The target was 1,4-dihydroxy-2-naphthoyl-CoA hydrolase from Alphaproteobacteria: MPPSNISNNAFTVSRDIRFSDSDPAGIVFYAEFFRMFNDLFEDWLTKCLGIDFAEQFTSKQRMFPLVHVDVDFKEPRRMGQKIDLSFLLTRLGRSSICYDIIGHDGDLEILRGSFVTCVASKKSMSTIELPADFRKLMNEYMARCGVFAQKAD

The starting design was a 65-residue minibinder: GPEPVYYLVFILDPKTGEREVIRAKSEAEMNRIGYAKLAEGFKVEIMINTATHHRWTNLNPPGVR

This is the structural model for those sequences.
């Protein structure tokens, strides 16, 4: 059962911890968690919202720069263990997507992080307003998870 | 005893490519140094690290510099 602040409808991906994720003591390198966080965001867009991440980057000439990270690592993970990563969309700004990632194993919270990712144009190299279809799909996601959508600031 | 807290300012001179890391004594000092360097035209990131906590912020607008 996930921690009580995670909706049963939150997009969640399980990851097995591999030898290549680990330091010589068998504990996961923090950098490998950040790779998992980035993969979760891309998978959330593509697999949960139907927004093909690769197409955004290539055909649509968009990028999604990470601007802010704040992560608490509460429990170590070792090779042979797993982590479930749940995506909690918390707020949509004009150009920003604010979300939490909760890493857990059943009701044990392993980590919790807050993130801000912007949408930017590769052509202008500047942030852009969230496309209307992004905002619609992301608000629907928040509704499915039982969280009221926050207004864009 | 209390775990160490690292307050770091990462500075990149976009003209020369030279990099500098400054360790501040507090969050307030980290912010003061970081925003001062940003105003001087540097690319700046600020970071707080402990054994169990990581906070990082890119102070530059994405893709503008």
């Amino acid at each position: 059962m996930p921690p009580s602040n995670i909706s049963n409808n939150a997009f969640t991906v399980s990851r097995d911890i591999r030898f290549s994720d680990s330091d010589p003591a068998g504990i996961v390198f923090y950098a490998e968690f950040f790779r998992m966080f980035n993969d979760l965001f891309e998978d959330w867009l593509t697999k949960c919202l139907g927004i093909d991440f690769a197409e955004q980057f290539t055909s649509k000439q968009r990028m999604f720069p990470l601007v802010h990270v704040d992560v608490d690592f509460k429990e170590p993970r070792r090779m042979g263990q797993k982590i479930d990563l749940s995506f909690l969309l918390t707020r949509l700004g004009r150009s920003s997507i604010c979300y939490d990632i909760i890493g857990h194993d059943g009701d044990l919270e392993i980590l919790r992080g807050s993130f801000v990712t912007c949408v930017a144009s590769k052509k202008s190299m500047s942030t852009i307003e969230l496309p209307a279809d992004f905002r619609k799909l992301m608000n629907e996601y928040m509704a499915r998870c039982g969280v009221f959508a926050q207004k864009a600031d | 005893g209390p775990e160490p807290v690292y307050y770091l300012v990462f500075i990149l001179d976009p003209k020369t490519g030279e990099r500098e890391v400054i360790r501040a004594k507090s969050e307030a000092e980290m912010n003061r140094i970081g925003y001062a360097k940003l105003a001087e035209g540097f690319k700046v990131e600020i970071m707080i690290n402990t054994a169990t906590h990581h906070r990082w912020t890119n102070l530059n607008p994405p893709g503008v510099r």

The site centred on a target strand running from Val67 to Phe73, which paired with the binder's fourth strand through backbone hydrogen bonds. The binder loop that followed lay against target Pro65 and Thr127. All structures and effects described here are a structural model's predictions, unverified by experiment.

## Step 1: Trp56Asp/Gly63Tyr

Binder Trp56, in the pairing strand, rested against target Leu66, Val67 and His68, while Gly63 grazed target Met125. With Trp56Asp/Gly63Tyr, predicted binding got far worse. The variant could not be placed reliably. Trading a large ring for a charge probably hurt, though neither mutation was tested alone.

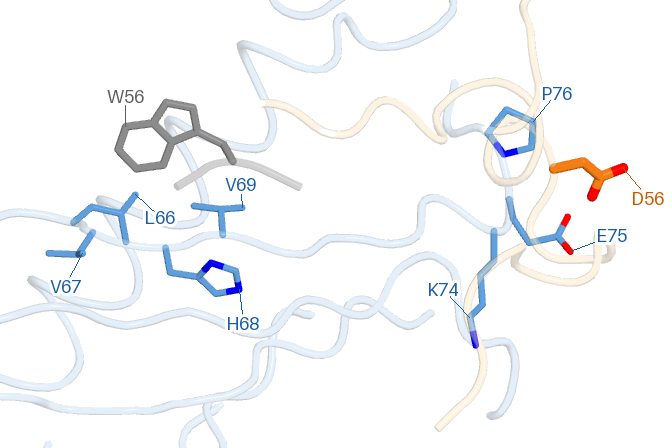
Trp56Asp overlaid on the parent's pose near target Leu66 to Val69, with the old side chain gray, the new one orange and target residues blue. Throughout, dashed lines are the polar contacts of just the one model drawn; the text follows the consensus of the predictions, so the two can differ.

## Step 2: Pro61Tyr

Pro61, in the binder's last loop, had no lasting contact with the target. Pro61Tyr made the binder far more potent in the model, and the variant became the parent sequence. The tyrosine settled against target Pro65, Val67 and Cys118, apparently covering a nonpolar patch that proline had missed. The pose shifted too: binder Asn58 and Val64 now leaned on target Val67, and the Val64 backbone hydrogen-bonded to target Ser96.

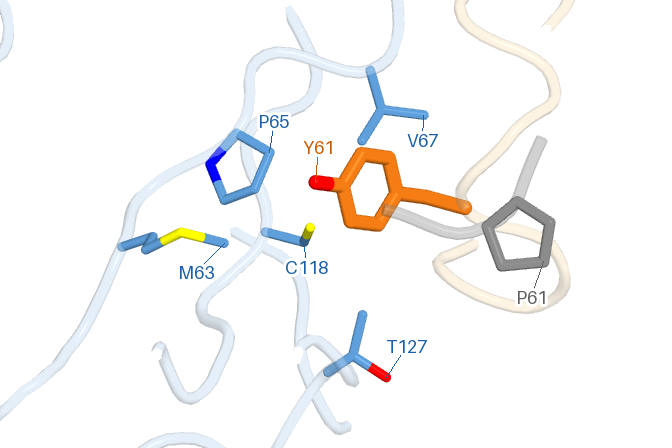
Pro61Tyr with target Pro65, Val67 and Cys118.

## Step 3: Thr52Tyr/Trp56Leu

Binder loop residue Thr52 shared a backbone hydrogen bond with target Phe73, and Trp56 lay across target Leu66 to Val69. When Thr52Tyr/Trp56Leu was introduced, computed binding declined sharply. Both positions kept their backbone bonds, but leucine lost the tryptophan's packing, and binder Val64 let go of target Ser96. The missing ring was a plausible cause, although Tyr52 may have contributed.

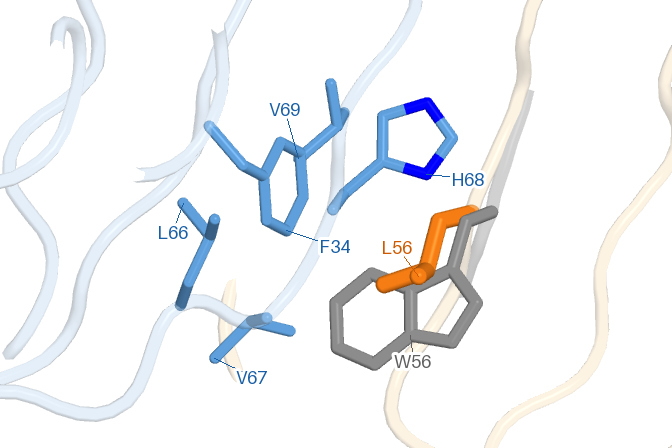
Trp56Leu with target Phe34 and Leu66 to Val69.

## Step 4: Tyr61Gln

Binder Tyr61 covered target Pro65, Val67 and Cys118. From what the model said, Tyr61Gln likely diminished binding greatly. No dependable pose emerged, but a polar amide presumably made a poor cover for this nonpolar patch.

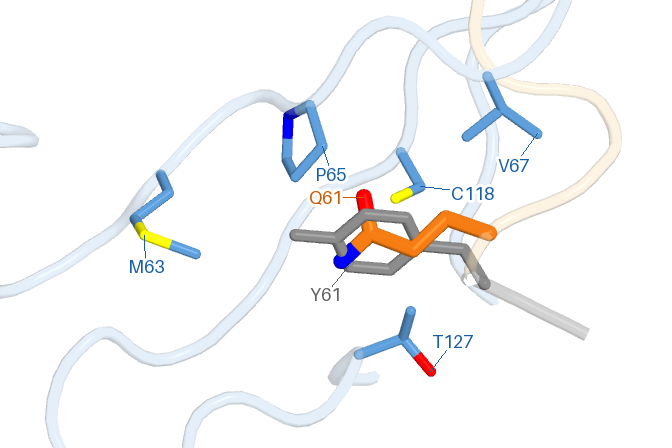
Tyr61Gln overlaid on the parent's pose near target Pro65, Val67 and Cys118.

## Step 5: Trp56Tyr/Val64Pro

Binder Trp56 spanned target Leu66 to Val69, while Val64 touched target Val67 and Cys118 and bonded to Ser96. With Trp56Tyr/Val64Pro, modelled binding got much worse. The smaller ring packed only against target Val67 and Val69, and proline, which has no backbone NH, traded the valine's contacts for target Val116. Either loss could have mattered.

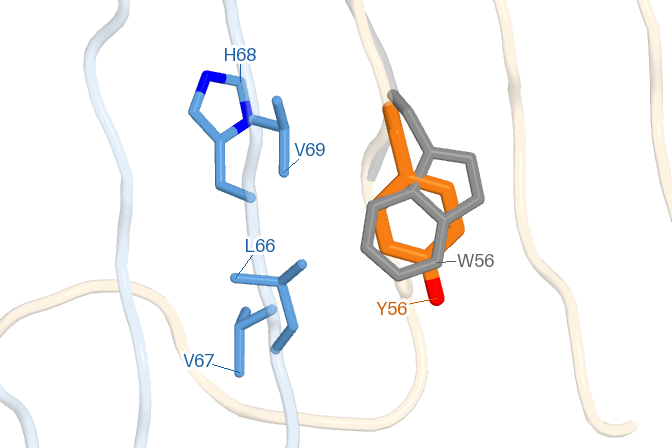
Trp56Tyr with target Leu66 to Val69.

## Step 6: Arg65Glu

The binder's last residue, Arg65, only brushed target Arg91 and Ser96. Arg65Glu left predicted potency about equal and was not kept. Glutamate made a backbone hydrogen bond to target Arg91 and touched Val116, but such contacts may be worth little at a mobile chain end.

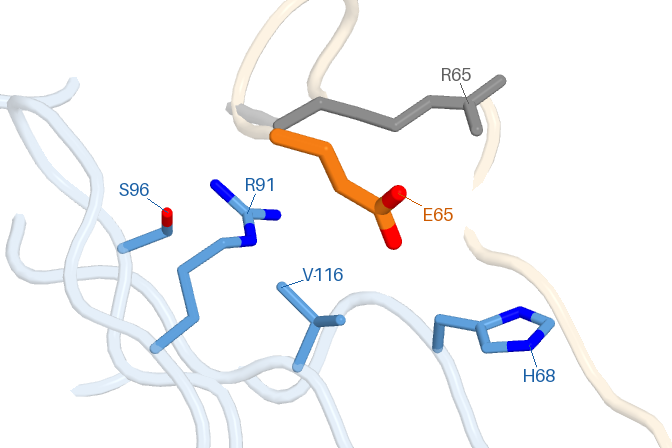
Arg65Glu with target Arg91, Ser96 and Val116.

## Step 7: Tyr61Met

The ring of binder Tyr61 sat on target Pro65, Val67 and Cys118. When Tyr61Met entered the parent sequence, predicted binding declined. Methionine reached the latter two but missed Pro65. Binder Trp56, Asn58 and Val64 also lost contacts, suggesting that the ring had helped seat this whole segment.

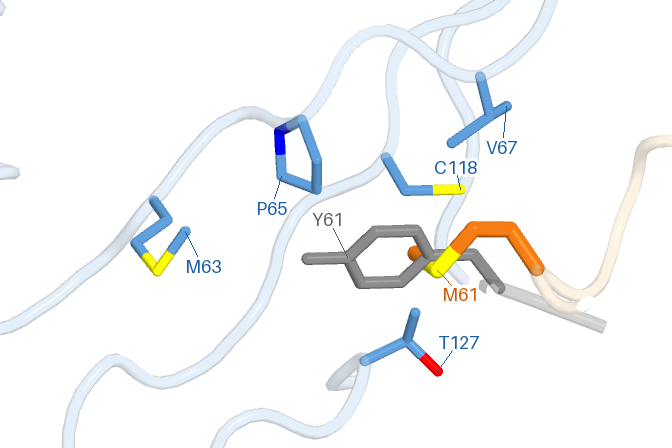
Tyr61Met with target Pro65, Val67 and Cys118.

## Step 8: Thr52Ser

Binder Thr52 met target Phe73 backbone to backbone. According to the model, Thr52Ser likely had little effect on binding, and threonine stayed. Serine preserved the bond, so the threonine methyl seemed dispensable.

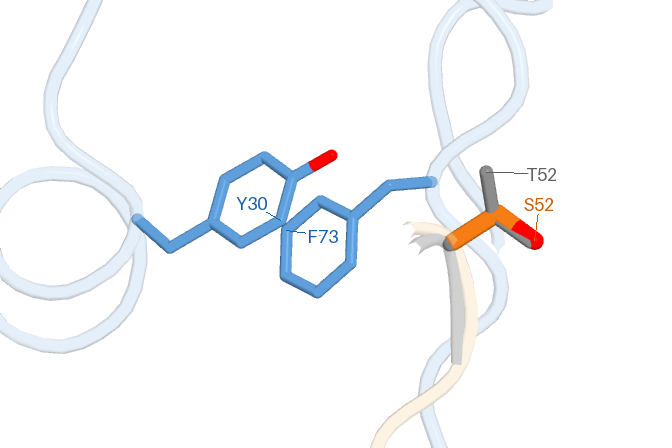
Thr52Ser with target Tyr30 and Phe73.

## Step 9: His54Trp

His54, in the binder's pairing strand, touched target Phe34 and bonded to the backbone of target Val71. When it came to His54Trp, expected binding got far worse. The model found no convincing pose, perhaps because the indole was too bulky to fit between the target's helix and strand.

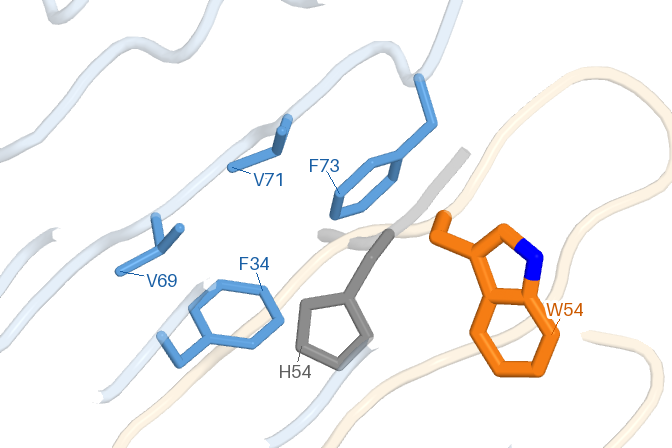
His54Trp with target Phe34, Val69, Val71 and Phe73.

## Step 10: His54Val

The parent sequence still held polar His54 against target Phe34. His54Val rendered the binder more potent in the prediction and was carried forward. Valine kept the histidine's contacts and added target Phe73, while the bond to target Ser96 passed from binder Val64 to Arg65. A compact, strand-favoring hydrophobe probably suited these aromatic neighbours better.

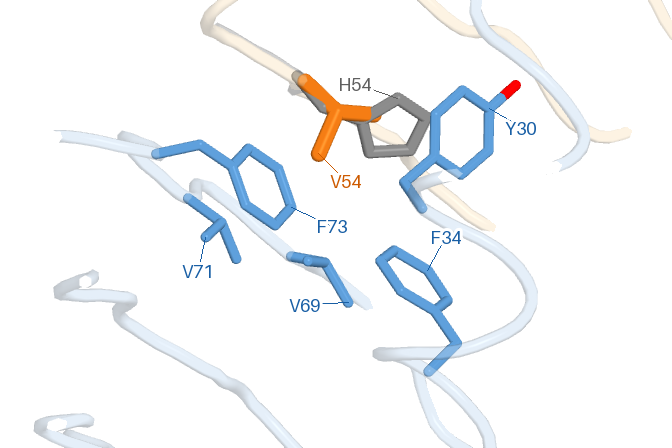
His54Val with target Phe34, Val71 and Phe73.

## Step 11: Thr52Ile/Arg55Val

Binder Thr52 bonded to target Phe73, and Arg55 lay along target His68 and Asp70. When Thr52Ile/Arg55Val was introduced, computed binding fell steeply, leaving no trustworthy pose. Losing a positive charge beside Asp70 may have hurt, but the two mutations were not separated.

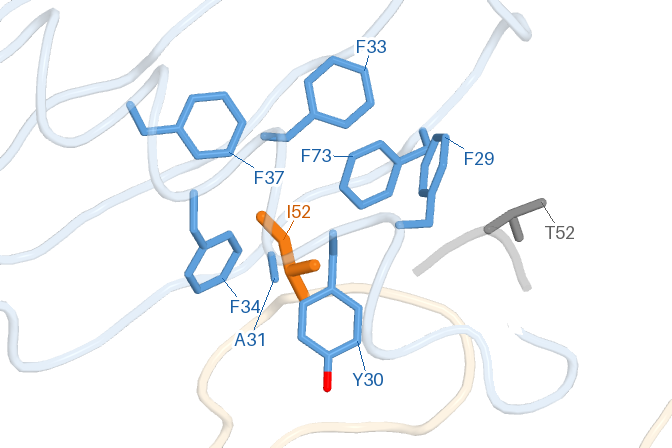
Thr52Ile overlaid on the parent's pose near target Tyr30, Phe34 and Phe73.

## Step 12: Val64Leu

Binder Val64 nestled against target Val67 and Cys118. By the model's account, Val64Leu likely diminished binding. Leucine kept both contacts, binder Tyr61 gained target Thr127, and binder Arg65 exchanged target Ser96 for His68. These contacts did not clearly explain the decline.

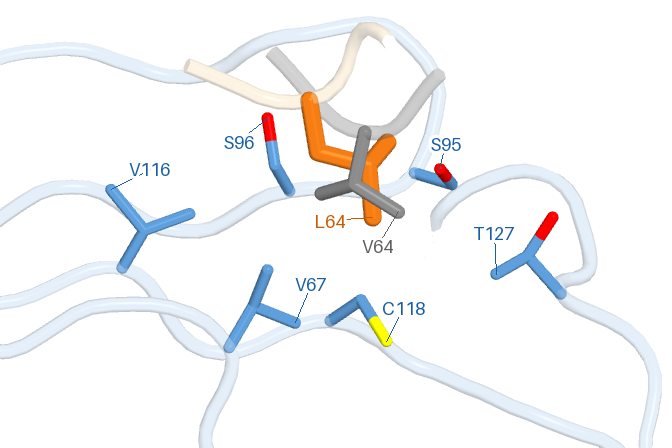
Val64Leu with target Val67, Ser96 and Cys118.

## Step 13: Lys43Arg/Asn49Ser

In the binder's third strand, Lys43 had no consistent target contact and Asn49 skimmed target Ile27 and Tyr30. With Lys43Arg/Asn49Ser, predicted binding got better, and both mutations joined the parent sequence. Ser49 hydrogen-bonded to the backbone of target Ala25 and pressed against target Tyr30, which also gained a bond to the backbone of binder Thr50. Arg43 remained unengaged, making the small serine the likelier contributor, though it was never tested alone.

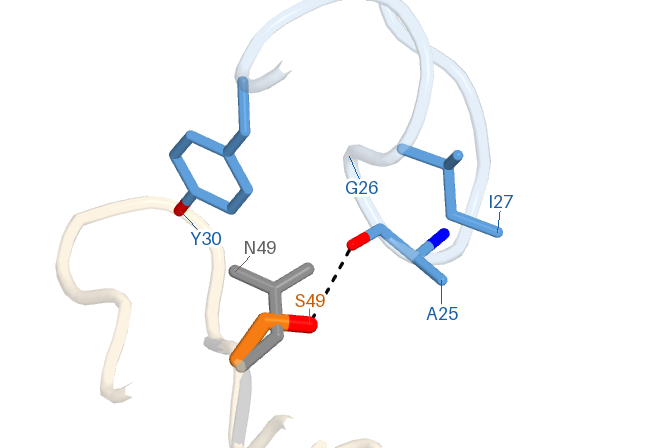
Asn49Ser with target Ala25, Ile27 and Tyr30.

## Step 14: Arg65Asn

The backbone of binder Arg65 now bonded to target Arg91 and Ser96. Arg65Asn left modelled potency about the same and was set aside. Only the Ser96 bond remained, again suggesting a tolerant terminus.

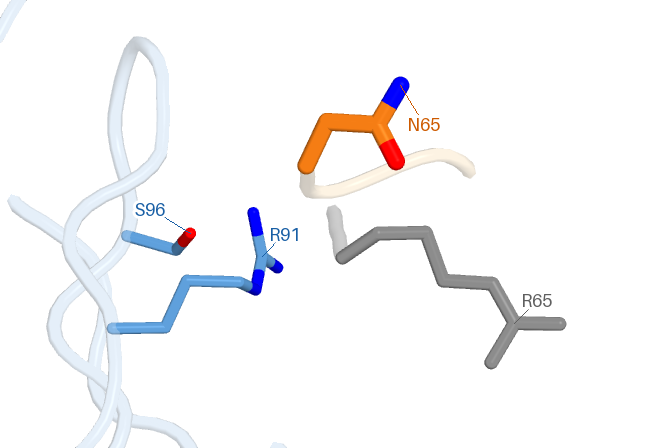
Arg65Asn with target Arg91 and Ser96.

## Step 15: Tyr6Trp

Tyr6, in the binder's first strand, rested on target loop residues Pro24 and Ala25. When Tyr6Trp was introduced, predicted binding held steady, so tyrosine stayed. Tryptophan kept both contacts and added a hydrogen bond to the Pro24 backbone, which may merely have replaced one to water.

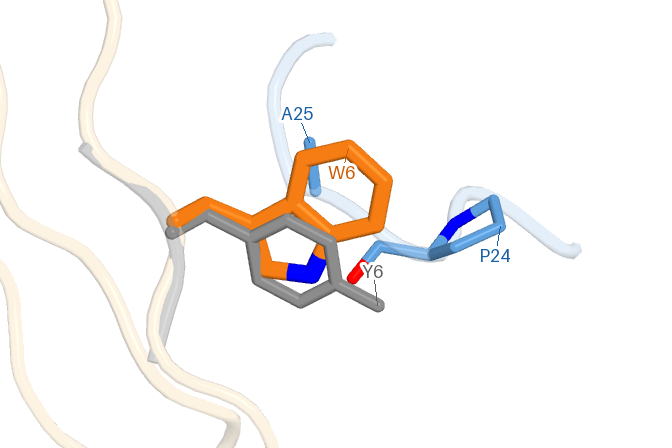
Tyr6Trp with target Pro24 and Ala25.

## Step 16: Tyr6Met

Binder Tyr6 still lay against target Pro24 and Ala25. From what the model said, Tyr6Met likely made little difference to binding, and it was not adopted. Methionine touched only Ala25, while binder Val54 shifted its packing from target Val71 to Phe73. Covering Pro24 appeared optional.

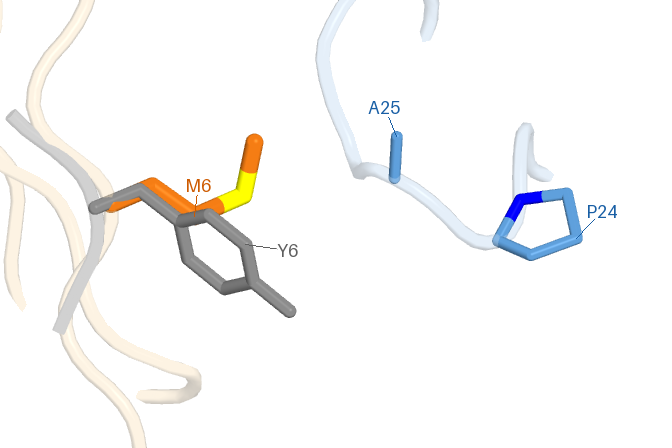
Tyr6Met with target Pro24 and Ala25.

## Step 17: Tyr6Val

Tyr6Val replaced the binder's ring over target Pro24 and Ala25 with a short, branched side chain. Predicted binding stayed about where it was, and the parent sequence was retained. Valine made no persistent target contact, and binder Val54 again moved from target Val71 to Phe73. Position 6 therefore seemed to contribute little.

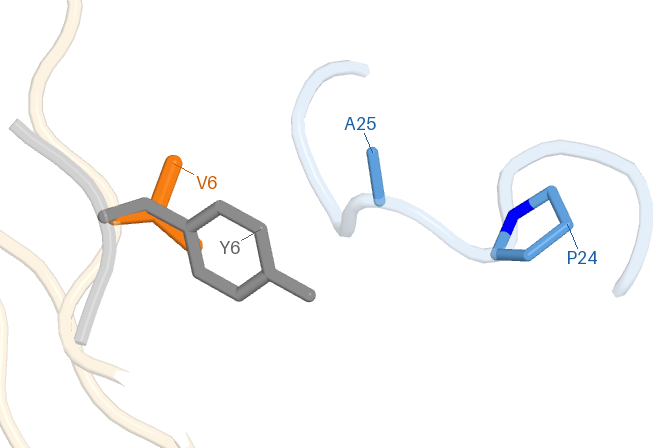
Tyr6Val with target Pro24 and Ala25.

## The final design and the target's preferences

The best design carried Lys43Arg/Asn49Ser/His54Val/Pro61Tyr and was predicted to bind far better than the start, with a confidently modelled interface: GPEPVYYLVFILDPKTGEREVIRAKSEAEMNRIGYAKLAEGFRVEIMISTATHVRWTNLNYPGVR

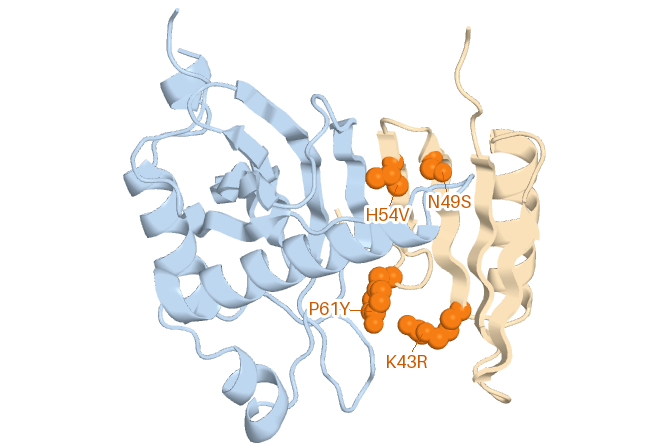
The final complex, with the target pale blue, the binder pale orange and side chains that differ from the start as orange spheres.

The predictions favored a binder strand paired along target Val67 to Phe73 and reinforced by nonpolar side chains. The clearest preferences were tyrosine at binder position 61, over target Pro65 and Cys118, and compact valine at 54, among the target's aromatic residues. Trp56 across target Leu66 to Val69, Arg55 beside target His68 and small, polar Ser49 near target Ala25 also looked valuable, though that evidence came only from paired mutations.

The predictions disfavored glutamine or methionine at binder position 61, tryptophan at 54, leucine at 64, and every pair that removed Trp56 or Arg55. Positions 6 and 65 tolerated all the replacements tried, and 52 accepted serine, but none of those mutations improved predicted binding.